# Side-chain choices for a nanobody against a DUF4864 protein

The target is a DUF4864 domain-containing protein from Cyanophyceae: MEATDNDFIAIRSVIERQLAAFQKDDAQTAFALASPGIREQFQNADNFMRMVSISYPAVYRPRSVFFEKITTIQDNITQPVLLLAPDGKPLRALYFMEKQQDESWKINGCILVSVEAETI

The starting binder is a nanobody of 119 residues: EVQLVESGGGLVQAGGSLRLSCAASGFTFSDYHTQWYRQAPGKQRVVVASISKDGRTGYSNSVKGRFTISRDNAKNTVYLQMNSLKPEDTAVYYCARLPTKRGGLFEHWGQGTQVTVSS

Predicted complex (target, then binder):
């Protein structure tokens, strides 16, 4: 599956909306932008928000956000995003995206890696 | 609940070898691609090896030729064989699955397993 220019716009919009929802502590909106698999994993929005706030502070409260070129990692359409963590350290979030039956996009995963990390 | 538990780390002299294990439970292990990451002191996490559900492997340039990733679906386990270890391989090592079309990956990193390579 390959991403189009329209897919990049849609994917960026989904990620930006989830980041904004974290900023407002809007657990319901943030969770609704997650894929069915993530929703099944965490069961409810409060569990999901708690996990993000504890384990993903760069996603929960980034100081800056920069979208990089979309790519594919092991058959996953992946949106890399440079984040500046609350402590000022830069890192790269790899957002794994899932296209829904209605052509909308959901966030199916996020892994934080070094900005110097290779993609393999 | 989904769990990936790392083990097999330790203290080893440069040139030595270690074998790390990653025990998976709570999901259909054979359906997932898996990666090993490491986090050196004062550094951020980087991927060092990957293995697809079909057994295709990939390695970072820093470990290619020295590390071998493998999987045993019957034991729900991924391994990292680390040979010719160097002090710069000192890190906490973590395993993680990659998402499938059905699987999500907003997970806690586990505790990892410490590898310390002395000169």
């Amino acid at each position: 599956m390959e991403a189009t220019d329209n897919d990049f716009i849609a994917i960026r919009s989904v990620i930006e909306r989830q980041l904004a929802a974290f900023q407002k502590d809007d657990a319901q909106t943030a969770f609704a932008l997650a894929s069915p698999g993530i929703r099944e994993q965490f069961q409810n929005a409060d569990n999901f928000m708690r996990m993000v706030s504890i384990s993903y502070p760069a996603v929960y409260r980034p100081r800056s956000v920069f979208f990089e070129k979309i790519t594919t990692i092991q058959d996953n359409i992946t949106q890399p995003v440079l984040l500046l963590a609350p402590d000022g350290k830069p890192l790269r979030a790899l957002y794994f995206m899932e296209k829904q039956q209605d052509e909308s996009w959901k966030i199916n995963g996020c892994i934080l890696v070094s900005v110097e990390a290779e993609t393999i | 609940e989904v769990q990936l538990v790392e083990s097999g780390g330790g203290l080893v002299q440069a040139g030595g070898s270690l074998r790390l294990s990653c025990a998976a439970s709570g999901f259909t292990f054979s359906d997932y691609h898996t990666q090993w990451y490491r986090q050196a002191p004062g550094k951020q996490r980087v991927v060092v090896a990957s293995i697809s559900k079909d057994g295709r492997t990939g390695y970072s340039n820093s470990v290619k030729g020295r590390f071998t990733i493998s999987r045993d679906n019957a034991k729900n386990t991924v391994y990292l064989q680390m040979n010719s270890l160097k002090p710069e391989d000192t890190a906490v090592y973590y395993c993680a699955r990659l998402p499938t079309k059905r699987g999500g990956l907003f997970e806690h990193w586990g505790q990892g397993t410490q590898v310390t390579v002395s000169s």

The site spans target strands (including N76, F96, E98 and I107 to I111), a largely hydrophobic patch of helix and loop residues (I38, F48, M51 and Y56), the Q74 loop and the tail ending at I120. The binder's CDR3 loop meets the strands and the patch, while its framework and CDR2 lie along the tail. Numbering is sequential along each chain and follows no antibody scheme.

All structures and all effects on binding described here are computed rather than measured. Each design is built from, and compared with, the best so far, called the reference. Substitutions are always in the binder.

## 1. Position 101

Is the design with K to Q at position 101 worth pursuing for binding?

Result: No, it is predicted to bind worse. In CDR3, K101 only grazes target E98 and N108, yet with glutamine the binder cannot be placed confidently. The lysine's positive charge may help by attracting E98 from a distance.

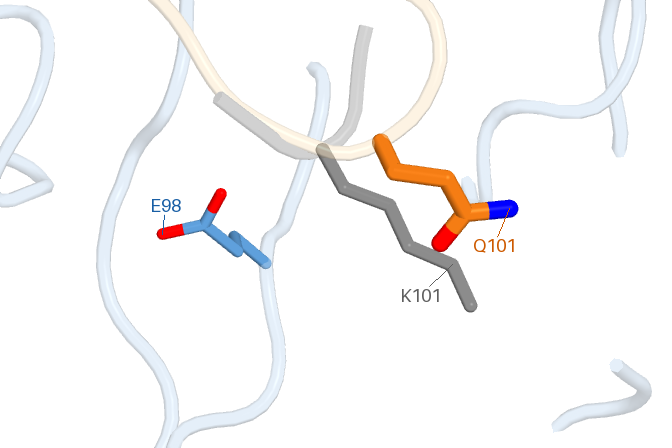
K to Q at position 101, with the old side chain in gray, the new one in orange and target E98 in blue. Only one of the repeated predictions is pictured each time, with dashes for its possible hydrogen bonds; the text counts only contacts that most of the models share.

## 2. Positions 99 and 103

Do P to L at position 99 and G to P at position 103 make the binder less effective?

Result: Yes, it is expected to be less effective. Binder P99 rests against target F96 and makes a backbone hydrogen bond to N76, while G103 brushes target N108. The variant has no reliable pose. Removing one proline and adding another may reshape CDR3, but their effects cannot be separated here.

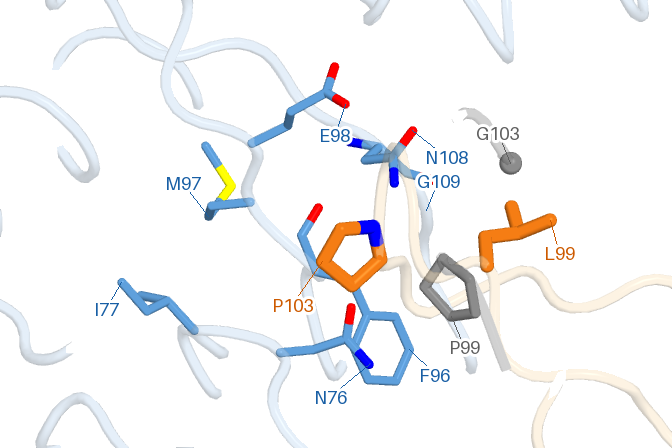
P to L at position 99 and G to P at position 103, overlaid on the reference pose near target N76, F96 and N108.

## 3. Positions 58 and 105

Would G to K at position 58 with L to Q at position 105 be preferred over the reference?

Result: Yes, predicted binding is far better, and both substitutions carry forward. In CDR2, K58 packs against target I120, which glycine hardly reaches. In CDR3, Q105 keeps the backbone pairing with target N108 but loses that with C110.

Elsewhere, binder P99 and E107 gain packing against target N108 and Y56 respectively, and binder N61 loses a hydrogen bond to target E118. Lysine's long stem plausibly helps cover I120, though neither substitution can be credited alone.

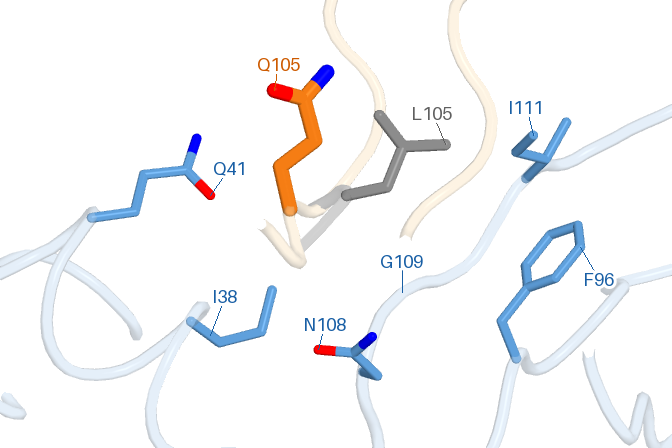
L to Q at position 105, near target I38, Q41, F96 and N108.

## 4. Position 58

Is K to L at position 58 likely to strengthen binding?

Result: No, it is predicted to weaken it, so K58 stays. Leucine still touches target I120, but binder Y37 loses its packing against target V113. Hydrophobic contact with I120 seems insufficient, and lysine's reach or charge may also matter.

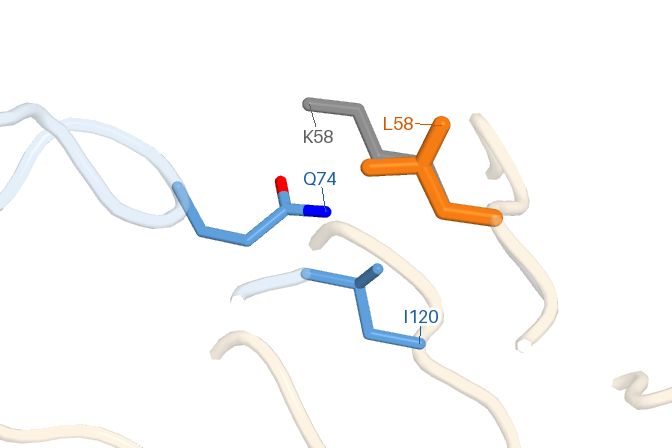
K to L at position 58, with target Q74 and I120.

## 5. Positions 98 and 99

Could L to I at position 98 with P to Q at position 99 weaken the interaction?

Result: Yes, the modelled interaction is far weaker. In the reference, binder L98 lies against target Q74 and F96, and P99 against F96 and N108. The variant's placement is too uncertain to assign contacts. Branching closer to the backbone, losing the proline ring, or both could disturb this fit.

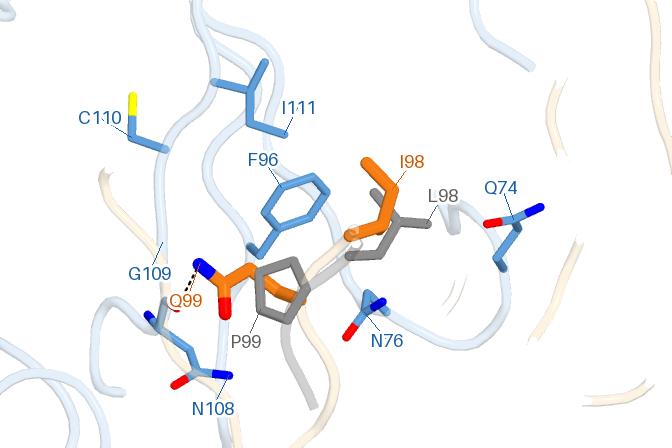
L to I at position 98 and P to Q at position 99, near target Q74, N76, F96 and N108.

## 6. Position 102

Is R to G at position 102 likely to hurt the interaction?

Result: No, it is predicted to help, and G102 joins the reference. Arginine holds no consistent contact, whereas the glycine backbone hydrogen-bonds to target E98. Binder G104 also gains a backbone hydrogen bond to target N108, and binder F106 gains packing against target F42. Glycine may allow a turn that brings the CDR3 backbone closer to the strands.

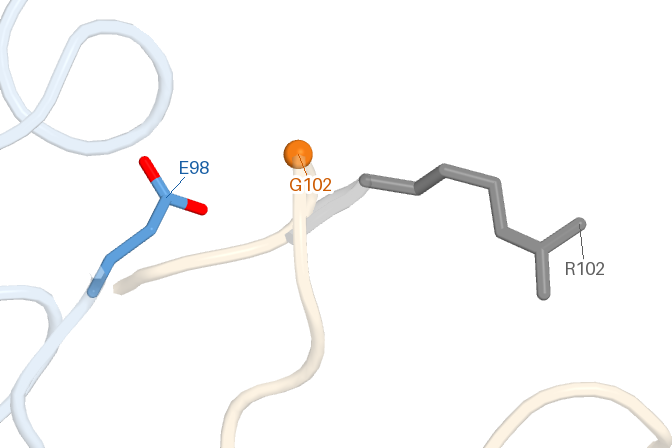
R to G at position 102, with target E98.

## 7. Position 105

Is the design with Q to W at position 105 worth pursuing?

Result: No, its computed binding is worse, so Q105 stays. Tryptophan preserves the backbone pairing with target N108 and adds packing against Q41. These contacts do not explain the decline, but they show that extra contact need not improve a prediction.

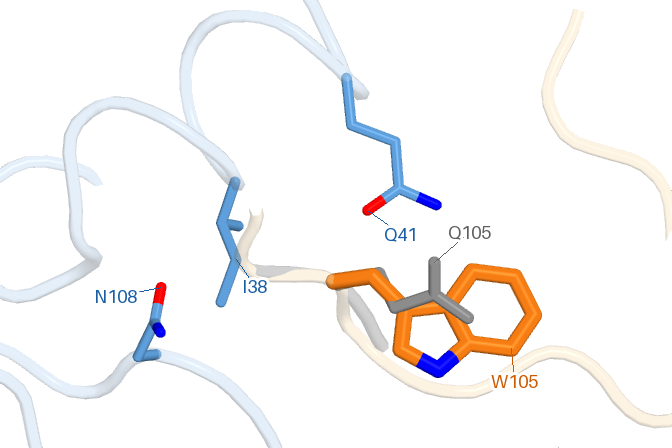
Q to W at position 105, with target I38, Q41 and N108.

## 8. Positions 98 and 106

Do L to I at position 98 and F to M at position 106 render the binder less effective?

Result: No, it is predicted to be about equally effective, and the reference stands. I98 retains contact with target Q74 and F96. M106 still lies against target I38, F42, M51, Y56 and C110, but lacks the ring's contacts with F48, I107 and G109.

Around target Q74, binder Q35 and I51 gain hydrogen bonds while S50 loses one. Methionine may be an adequate hydrophobic replacement, or gains near Q74 may offset a loss.

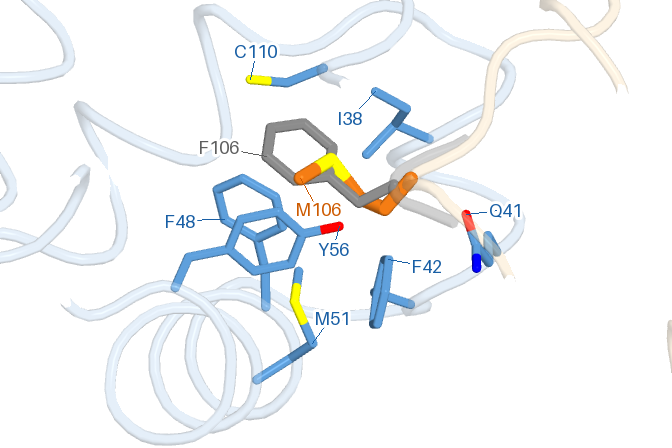
F to M at position 106, among target I38, F42, F48, M51 and Y56.

## 9. Position 102

Would G to Y at position 102 be preferred for engaging the target?

Result: No, the reference is expected to bind better. Tyrosine finds no lasting contact, and the bond to target E98 disappears, as do backbone bonds from binder G104 to target N108 and binder F106 to target Q41. New contacts from binder E107 to target C110 and I111 apparently do not compensate. The turn may need glycine's flexibility.

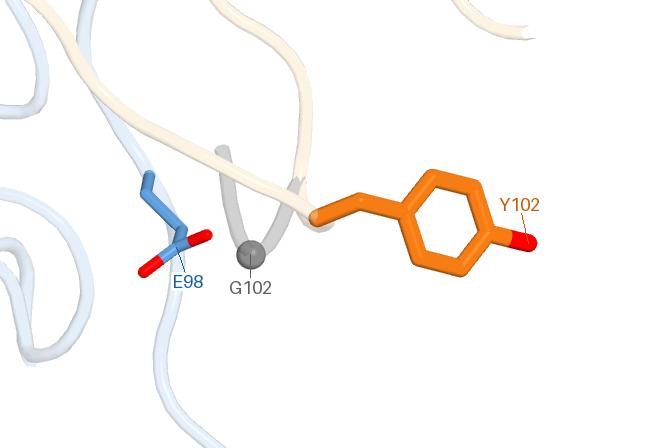
G to Y at position 102, with target E98.

## 10. Position 56

Is R to K at position 56 likely to strengthen binding?

Result: No, the prediction is roughly neutral, and R56 stays. This CDR2 arginine only skims target Q74 and D75, and lysine makes no persistent contact. Binder Q44 gains a hydrogen bond to the backbone of target P90, without evident benefit. Keeping the charge at a peripheral position probably changes little.

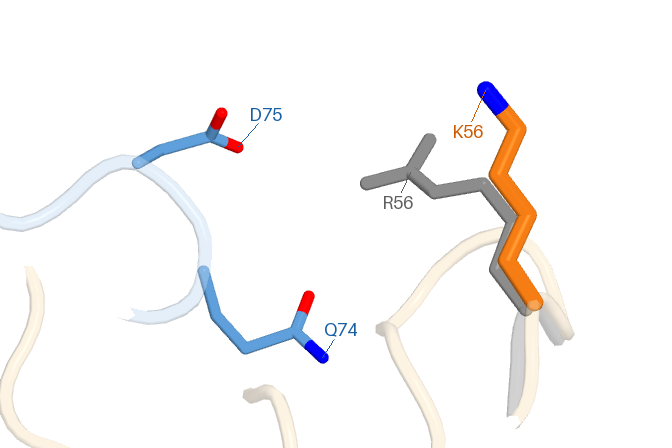
R to K at position 56, with target Q74 and D75.

## 11. Position 99

Could P to T at position 99 weaken the interaction?

Result: Yes, predicted binding is far weaker, with no dependable pose. This design isolates the loss of proline, whose ring packs against target F96 and N108 while its backbone bonds to N76. Threonine probably cannot supply the same combination of packing and backbone restraint.

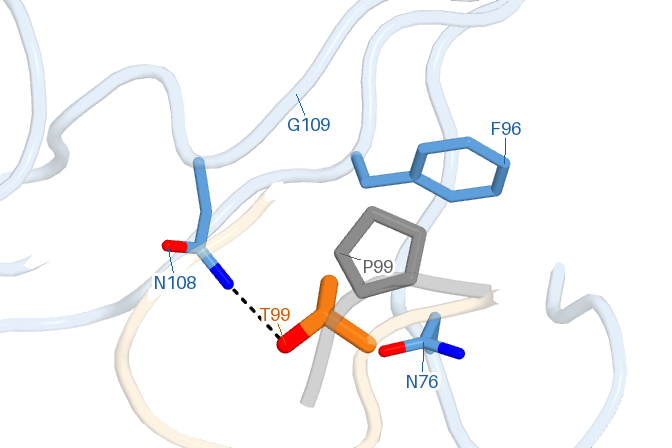
P to T at position 99, with target N76, F96, N108 and G109.

## 12. Position 99

Is P to Y at position 99 likely to hurt the interaction?

Result: Yes, it is expected to hurt greatly. An aromatic ring might seem a good partner for target F96, but the binder again has no trustworthy placement. Since a small polar residue and a large aromatic one both fare badly, proline's particular shape and rigidity seem to matter.

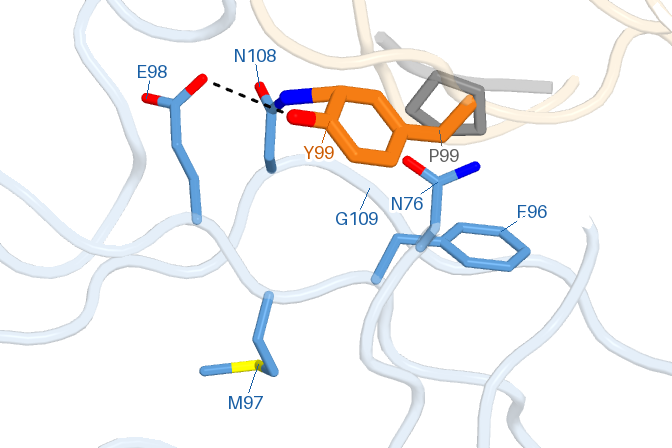
P to Y at position 99, near target N76, F96, E98 and N108.

## 13. Positions 35 and 104

Is Q to W at position 35 with G to K at position 104 worth pursuing?

Result: No, computed binding is far worse. In the reference, Q35 of CDR1 lightly touches target I73 and I120, and binder G104 bonds through its backbone to target N108. The variant cannot be positioned with confidence. Either larger side chain could crowd the interface, so the cause remains unresolved.

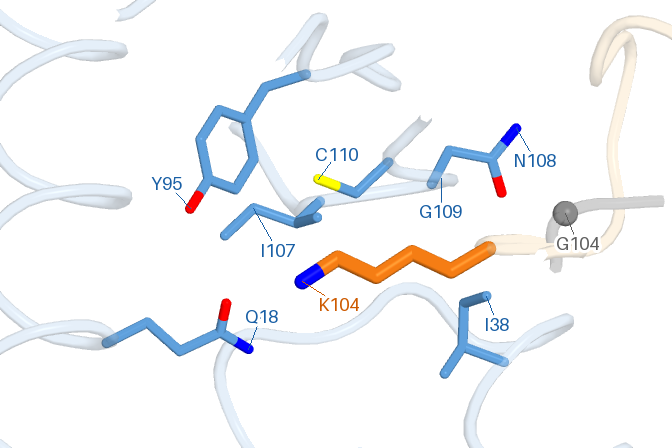
G to K at position 104, overlaid on the reference pose near target Q18, I38, I107 and N108.

## 14. Position 52

Does S to H at position 52 make the binder less effective?

Result: No, it is modelled as about equally effective, and S52 stays. This CDR2 serine scarcely reaches target Q74, while histidine packs against it and hydrogen-bonds to D75. The cost of taking polar groups out of water may cancel the gain.

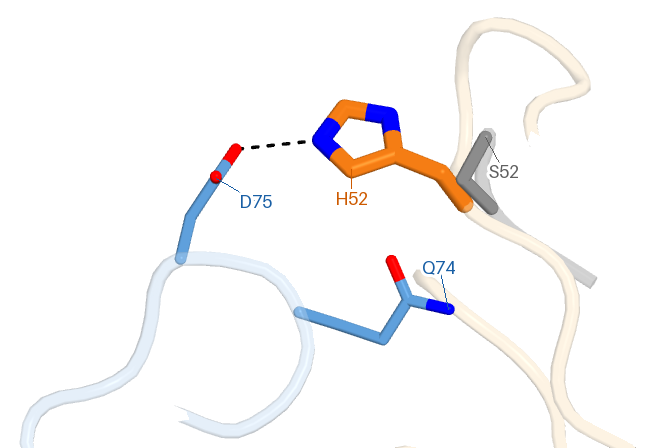
S to H at position 52, with target Q74 and D75.

## 15. Positions 58 and 102

Would K to Y at position 58 with G to N at position 102 be preferred over the reference?

Result: No, the reference is predicted to bind far better. Y58 maintains packing against target I120, but N102 loses the backbone bond to target E98 and only brushes G37 and E98. Binder E107 also loses its backbone bond to target Y56. This fits a preference for glycine at 102, although losing the lysine may contribute too.

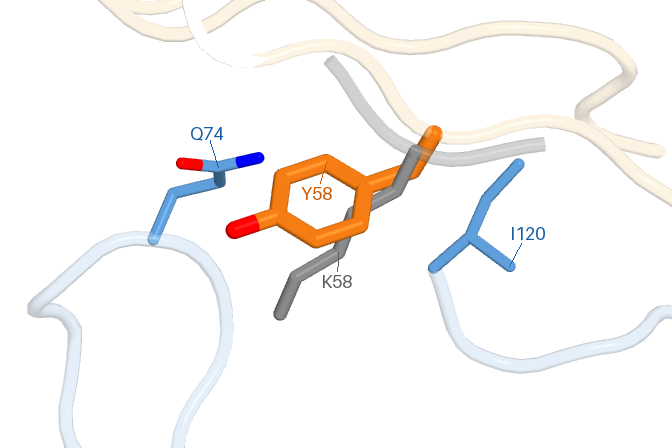
K to Y at position 58, with target Q74 and I120.

## 16. Position 107

Is E to Q at position 107 likely to strengthen binding?

Result: Yes, stronger binding is predicted, and Q107 is kept. It retains the backbone bond to target Y56, adds backbone pairing with C110 and packs against I111. Binder Q105 also regains its pairing with target C110. Glutamine is similar in size to glutamate but uncharged, so it may settle more easily against this hydrophobic strand.

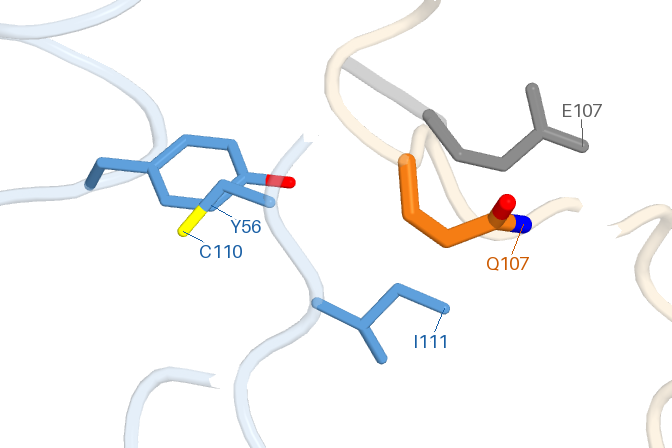
E to Q at position 107, with target Y56, C110 and I111.

## The best design

Design 16 is the best overall, with a confidently modelled interface and far better predicted binding than the start. It carries G to K at position 58, R to G at position 102, L to Q at position 105 and E to Q at position 107.

Its sequence is: EVQLVESGGGLVQAGGSLRLSCAASGFTFSDYHTQWYRQAPGKQRVVVASISKDGRTKYSNSVKGRFTISRDNAKNTVYLQMNSLKPEDTAVYYCARLPTKGGGQFQHWGQGTQVTVSS

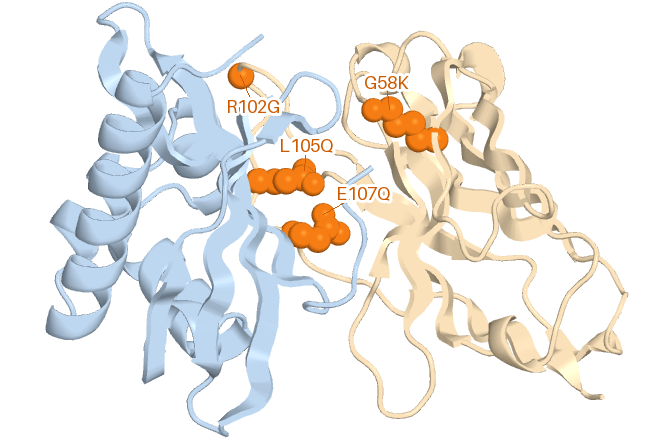
The final complex, with the target in pale blue, the binder in pale orange and side chains that differ from the start as orange spheres.

## What this target wants from a binder

The predictions favor a CDR3 whose backbone hydrogen-bonds to the target strands at N76, E98, N108 and C110. The preferred binder residues seem to support that fit: rigid proline at 99, flexible glycine at 102 and neutral glutamine at 107. Lysine is favored over glutamine at 101, and glutamine over tryptophan at 105.

Hydrophobic packing surrounds those bonds. Binder L98 covers target F96 and binder F106 occupies the patch around target I38 and M51, with isoleucine and methionine tolerated there as a pair. Binder K58 meets target I120 and is favored over leucine. Framework residues Y37, V47 and W109 also pack against the target, though no design tests them.

The predictions argue against replacing P99, putting a side chain at 102, or enlarging 35 and 104 together. The substitutions tried at 52 and 56, beside the target's Q74 loop, make little difference. Overall, they favor a close backbone fit over added side-chain bulk.